# Fitting a minibinder to the helices and strand edge of ZapA

A site built from helices and an exposed strand edge poses two chemical problems at once. The strand offers backbone hydrogen bonds with strict geometry, while the helices present nonpolar surfaces bordered by charges that are costly to strip of water. A 67-residue minibinder faced such a site on the cell division protein ZapA from Bacillaceae. Every structure and outcome described here was computed, not measured.

Target sequence: MAGQQANNQDKRRTTVTIYGDQYTVISDESKNHVNDVSKHVDAKMREMKRVNPYLDTRRLAVLTAINIADEYLKMQKDQGYISEEED

Starting binder: GYVQLPPEELTLDTALRALRRVRREIRARGLRIPDVEIEPDPESASPDSEAIAAAKLIAYLALTNAQ

In silico complex, binder last:
């Protein structure tokens, strides 16, 4: 099954649209997963725009990344993988 | 609540620090870090495209390893 995706140097190329722009994601993950992640990033960026209506796109992308990272780290703390002292 | 930062702190460096923390926690769990690259559309190729791509890479890594 692993060989179906390509010959052992394998990255999948999936074209997605995030916040109105197209990107090619090169990853060993499935195209469906890449699409799902991209939709989540797009939705988060639009949420950050609603909270920060005058912020430019570059800064919105950075703020989006920081908030997704923060949510990940909070989830790890809630599951007991990260000490609360390192919050 | 959402993380809020003043615009002057919304830089590639701030996003990269967040990425390093996420990668550290992924490794601490014994999980693999996915090999991901993001190429922007040539029409939007600009200095800002690198920061945007890096931010999306962070989001991708965090979401992929949410399990």
């Amino acid at each position: 099954m692993a060989g179906q995706q390509a010959n052992n140097q394998d990255k999948r190329r999936t074209t997605v649209t995030i916040y109105g722009d197209q990107y090619t994601v090169i990853s060993d993950e499935s195209k469906n997963h890449v699409n799902d992640v991209s939709k989540h990033v797009d939705a988060k960026m639009r949420e950050m725009k609603r909270v920060n209506p005058y912020l430019d796109t570059r800064r919105l992308a950075v703020l989006t990344a920081i908030n997704i990272a923060d949510e990940y780290l909070k989830m790890q703390k809630d599951q007991g993988y990260i000490s609360e002292e390192e919050d | 609540g959402y993380v809020q930062l003043p615009p002057e702190e919304l830089t590639l460096d701030t996003a990269l620090r967040a990425l390093r923390r996420v990668r550290r926690e992924i490794r601490a769990r014994g999980l693999r870090i996915p090999d991901v690259e993001i190429e922007p559309d040539p029409e939007s190729a600009s200095p800002d495209s690198e920061a945007i791509a890096a931010a999306k890479l962070i989001a991708y890594l965090a979401l992929t390893n949410a399990q």

The binder's N-terminal loop and two helices lay mainly against ZapA's helices, and its short strand paired with target residues Q22 to I26. Each variant was made from the current lead, the best design up to that point.

## Y2D + V22F

Y2D + V22F was predicted to destabilize the complex severely. Binder Y2 had hydrogen-bonded to target E47 and rested against E47, M48, V51 and N67, whereas aspartate made only a backbone hydrogen bond to N67. F22 lost valine's contact with target L73. Removing the aromatic cover at position 2 plausibly contributed.

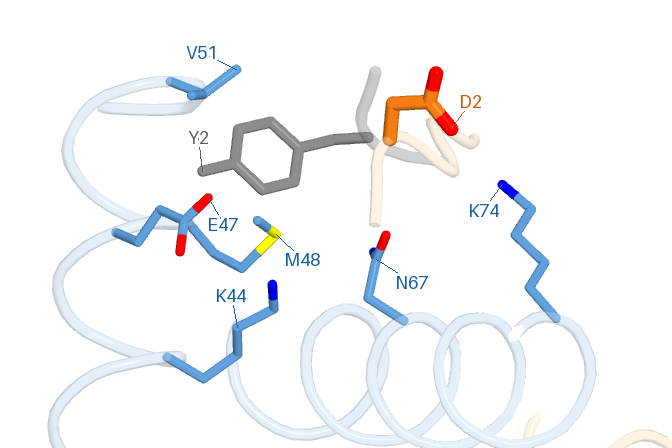
Y2D is shown with the old side chain gray, the new one orange and target residues, including E47, M48 and V51, blue. Dashes in these pictures mark polar contacts in a single prediction; only those that persist from model to model count as bonds in the text.

## V22M + P34Y

In silico, V22M + P34Y underperformed badly. Methionine kept target A69 and Y72 but lost L73, while Y34 only grazed target E29, where proline had made no lasting contact. These small differences did not readily explain so large a decline.

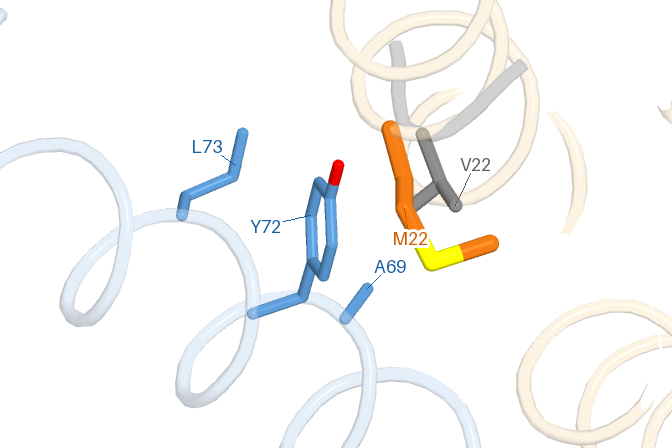
V22M is shown beside target A69, Y72 and L73.

## D35L + D48R

D35L + D48R also underperformed by a wide margin in silico, and the binder could not be placed reliably. The aspartates had formed salt bridges with target K11 and R58, respectively. Removing both and setting arginine opposite arginine probably spoiled the charge match.

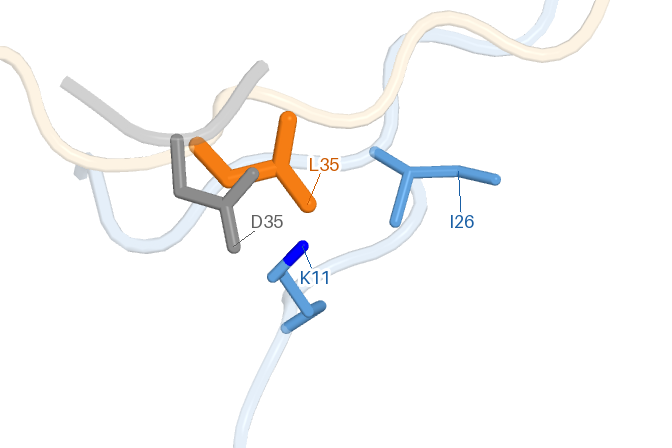
D35L is overlaid on the earlier design's pose, near target K11 and I26.

## D35K + Y60L

Predicted stability was essentially unchanged by D35K + Y60L. K35 faced a like charge in target K11 but gained a backbone hydrogen bond to S27. L60 gave up tyrosine's hydrogen bond to target S27 and lay against V25 and V37. Neither original polar interaction seemed indispensable.

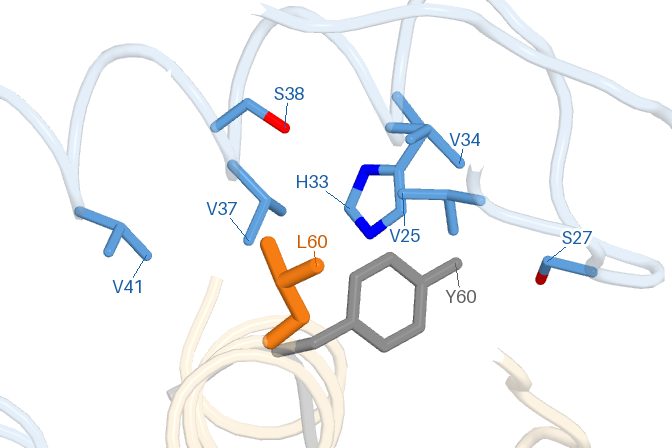
Y60L is shown among target V25, S27, V34 and V37.

## V22A + A59D

V22A + A59D was predicted to destabilize the complex. The binder shifted, with A22 retaining only target A69 of valine's three partners and D59 losing alanine's contact with target I68. A carboxylate was probably ill suited to that nonpolar neighbor.

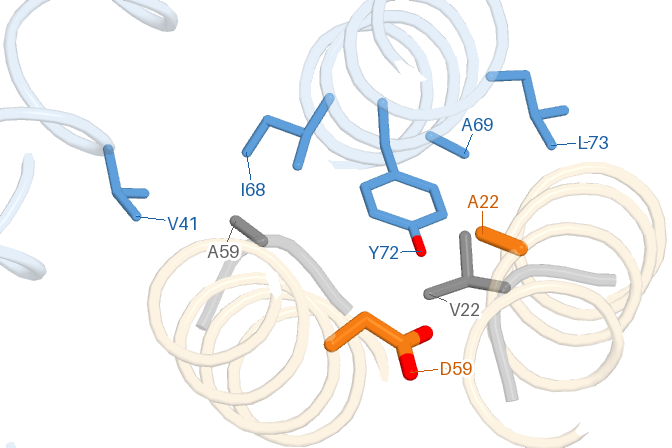
V22A and A59D are shown with target I68, A69, Y72 and L73.

## R32H + A55F

R32H + A55F performed about as well as the current lead in silico. Histidine lost the salt bridges to target D28 and E29. The binder moved, and F55 met target I18, Y23 and M45 instead of A61 and A65. New nonpolar burial may have offset the lost ion pairs.

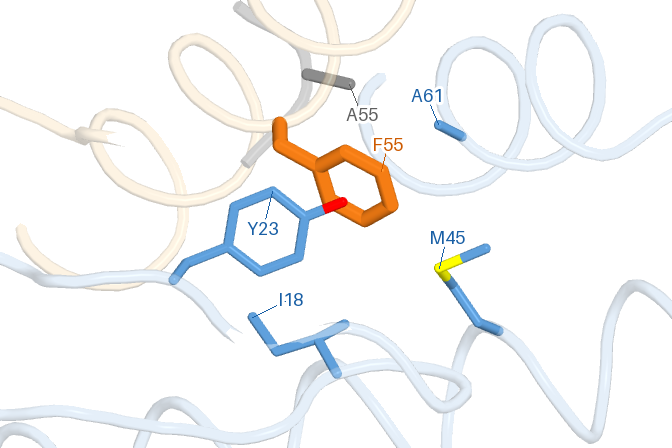
A55F is shown near target I18, Y23 and M45, with the old binder overlaid on the new pose.

## V3W + R29L

Strong destabilization was predicted for V3W + R29L, which yielded no dependable binding geometry. V3 had contacted target I66, N67 and D70, and R29 had hydrogen-bonded to target Q76. Crowding by the indole or loss of that bond could have been responsible.

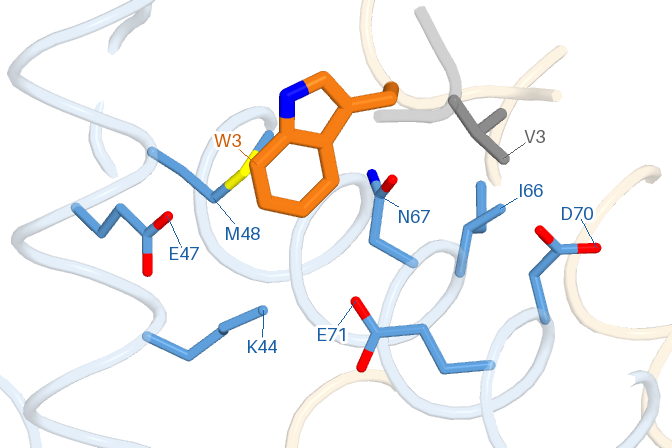
V3W is shown near target I66, N67 and D70.

## D48E + I58M

D48E + I58M made little difference in silico. The longer E48 lost the salt bridge to target R58, and M58 lost isoleucine's contact with target A65. Neither interaction appeared essential, and the starting design remained the current lead.

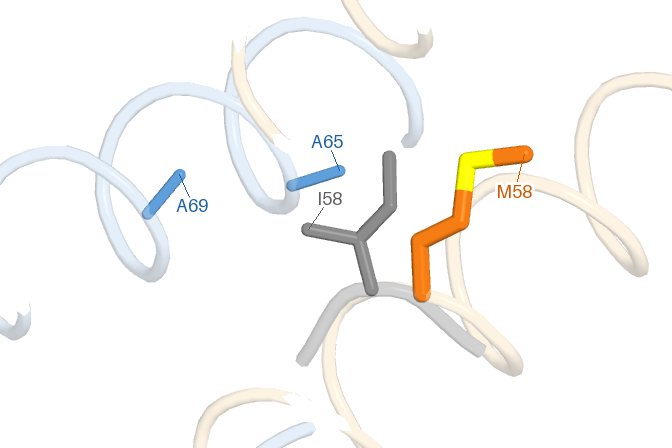
I58M is shown beside target A65 and A69.

## A51P + K56L

A51P + K56L far outperformed the current lead in silico. In the binder's second helix, A51 had scarcely reached target R58, whereas proline fitted against R58, A61 and V62. Leucine gave up lysine's hydrogen bond to target Y23, kept I18 and added V25 and S38. Closer packing and removal of a charge from nonpolar surroundings may both have helped. Both changes were carried forward.

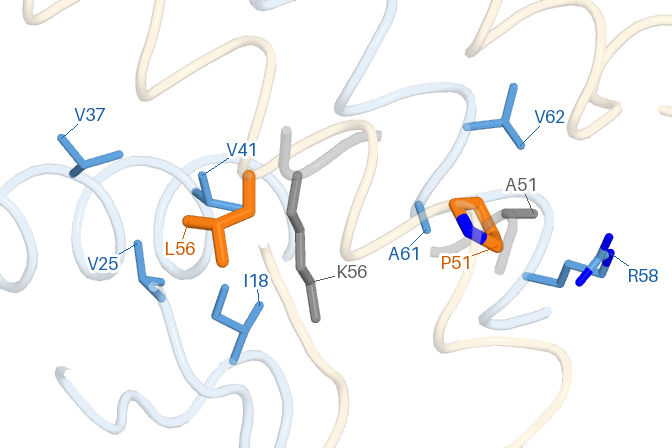
K56L and A51P are shown with target I18, V25, R58, A61 and V62.

## R32V + I38V

R32V + I38V left predicted stability about where it was. R32 now only brushed target D28, so its replacement sacrificed little, and V38 preserved the strand's contact with target Y23.

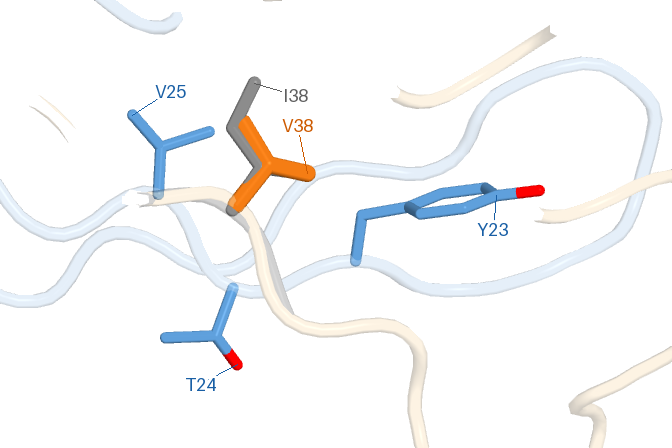
I38V is shown against target Y23, T24 and V25.

## S44Y + L56Q

S44Y + L56Q was predicted to destabilize the complex greatly. Y44 firmed up a marginal contact with target Q22. Glutamine left leucine's partners for target V41, T64 and A65 and hydrogen-bonded to the backbone of A61. That bond may not have repaid the cost of burying an amide.

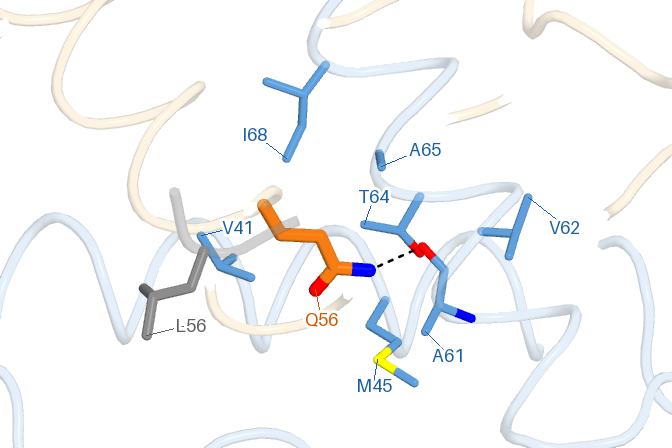
L56Q is shown among target V41, A61, T64 and A65.

## R21A + I52T

The R21A + I52T variant underperformed heavily in silico. I52 had nestled among target I18, Y23, M45 and A61, but the smaller, polar threonine only skimmed Y23 and A61. A21 largely withdrew from target L73. Lost packing in either binder helix could have accounted for the decline.

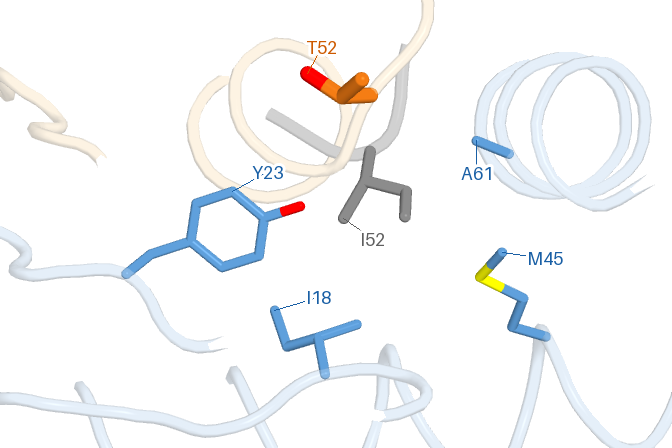
I52T is shown with target I18, Y23, M45 and A61.

## I38R + S49M

A large loss of stability was predicted for I38R + S49M. Arginine retained isoleucine's contact with target Y23, and M49 engaged that ring more fully than serine had. However, binder L5 and A18 lost target I66. A charge beside the paired strands may have been costly, but the contacts left the cause unclear.

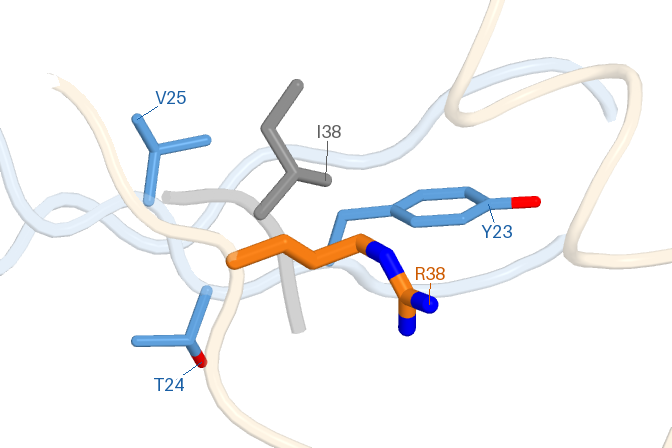
I38R is shown against target Y23, T24 and V25.

## Y2W + E39Y

Y2W + E39Y roughly matched the current lead in silico. Tryptophan still covered target E47 and M48, though without the hydrogen bond or the V51 contact. Y39 lost the salt bridge to target R13 but kept backbone pairing with T24. An aromatic ring and an intact strand apparently sufficed.

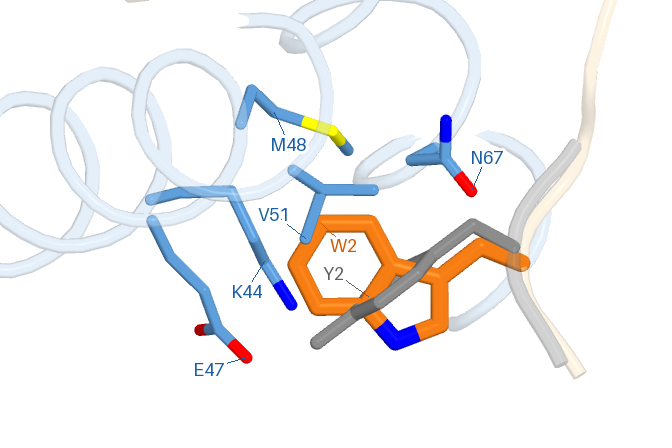
Y2W is shown near target E47, M48 and V51.

## P51D + L56Y

No appreciable change in stability was predicted for P51D + L56Y. Aspartate kept target R58 but lost A61 and V62. Tyrosine kept target I18 and exchanged V25 and S38 for Y23, V41, M45 and A61. A gain at one position may have masked a loss at the other, and neither change was retained.

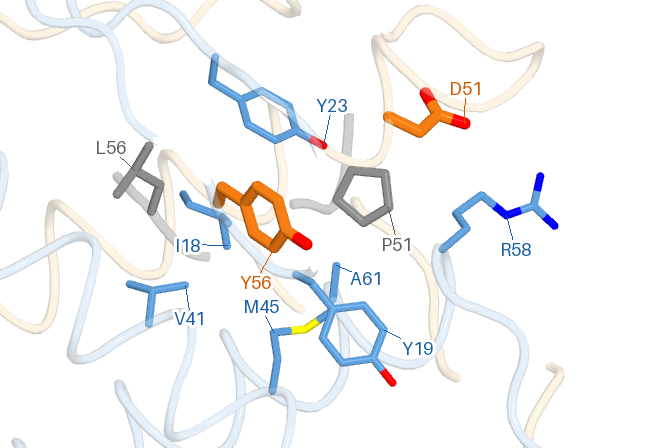
L56Y and P51D are shown with target I18, Y23, M45, R58 and A61.

## Y2R + A55Y

Y2R + A55Y sharply underperformed in silico. Arginine abandoned target E47, M48 and V51, making only a backbone hydrogen bond to N67, while Y55 traded target A65 for A61 and V62. Because a ring at position 55 had been tolerated earlier, the lost ring at position 2 seemed the likelier cause.

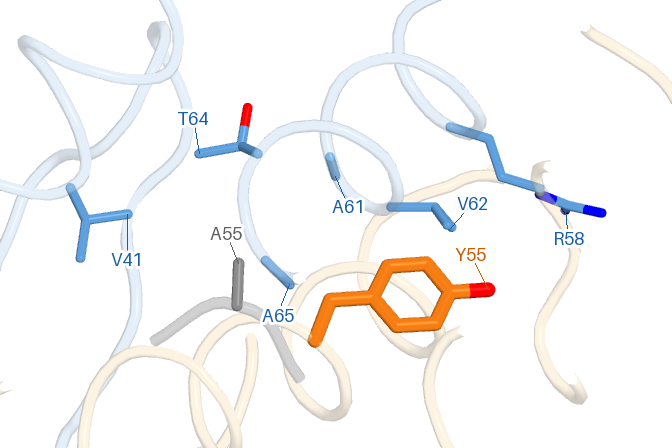
A55Y is shown beside target A61, V62 and A65.

## Q4R + D41S

Q4R + D41S was about neutral in silico. Arginine lost only glancing contacts with target V51, N52 and L63. Serine preserved aspartate's hydrogen bond to target Q22, as expected for a bond between backbones.

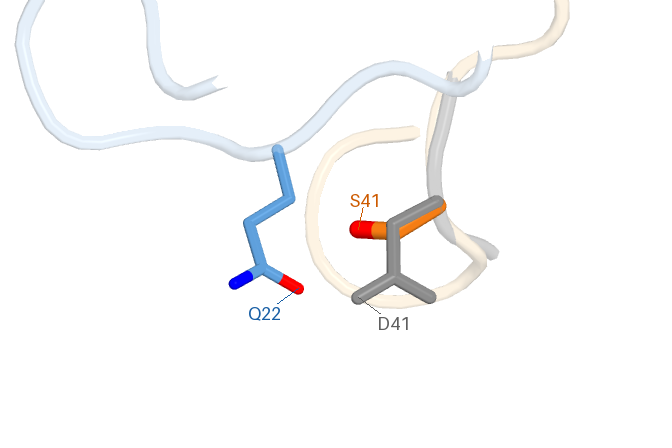
D41S is shown next to target Q22.

## P51Q + T64S

P51Q + T64S was predicted to destabilize the complex. Serine kept threonine's hydrogen bond to target H33, whereas glutamine held target R58 and V62 but lost A61. This suggested that proline's compact ring fitted better than a flexible polar chain.

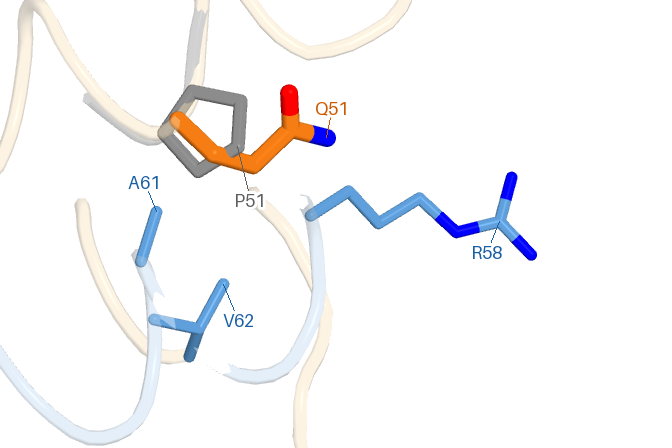
P51Q is shown with target R58, A61 and V62.

## E25A + L56Y

E25A + L56Y outperformed the current lead in silico, and both changes were kept. Alanine loosened the contact with target L73. Tyrosine retained target I18, V25 and S38, added V37 and hydrogen-bonded to the backbone of V34. A buried ring with a satisfied hydroxyl was a plausible source of the gain, although neither change was tested alone.

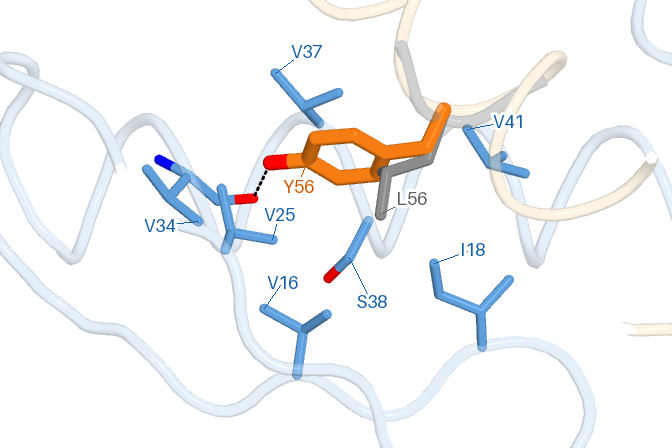
L56Y is shown among target I18, V25, V34, V37 and S38.

## What ZapA asked of a binder

The best design carried E25A + A51P + K56Y and far outperformed the starting binder in silico, with a confidently predicted interface.

Final binder: GYVQLPPEELTLDTALRALRRVRRAIRARGLRIPDVEIEPDPESASPDSEPIAAAYLIAYLALTNAQ

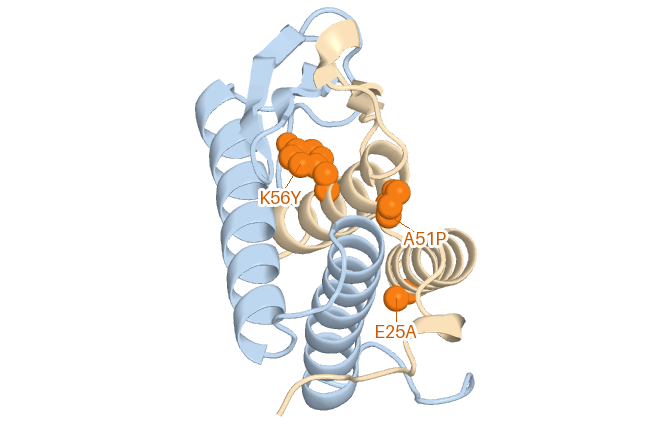
The final complex is shown with ZapA pale blue, the binder pale orange and side chains that differ from the start as orange spheres.

The predictions favored a largely nonpolar face on the binder's second helix: compact proline at 51 against target R58 and A61, isoleucine at 52 against target I18, Y23 and M45, and leucine or tyrosine at 56 near target I18 and V25. Elsewhere they favored an aromatic residue at binder position 2, valine at 22 and a branched nonpolar residue at 38. Binder residues 37, 39 and 41 paired with the target strand through their backbones, and side-chain changes at 39 and 41 were tolerated, as was the loss of several salt bridges.

Because changes came in pairs, the cautions remained inferences. The predictions disfavored variants with charges at binder positions 2, 38 or 59, glutamine at 51 or 56, threonine at 52, tryptophan at 3, or arginine at 48 facing target R58. Overall, they rewarded close nonpolar fit more consistently than charge pairing.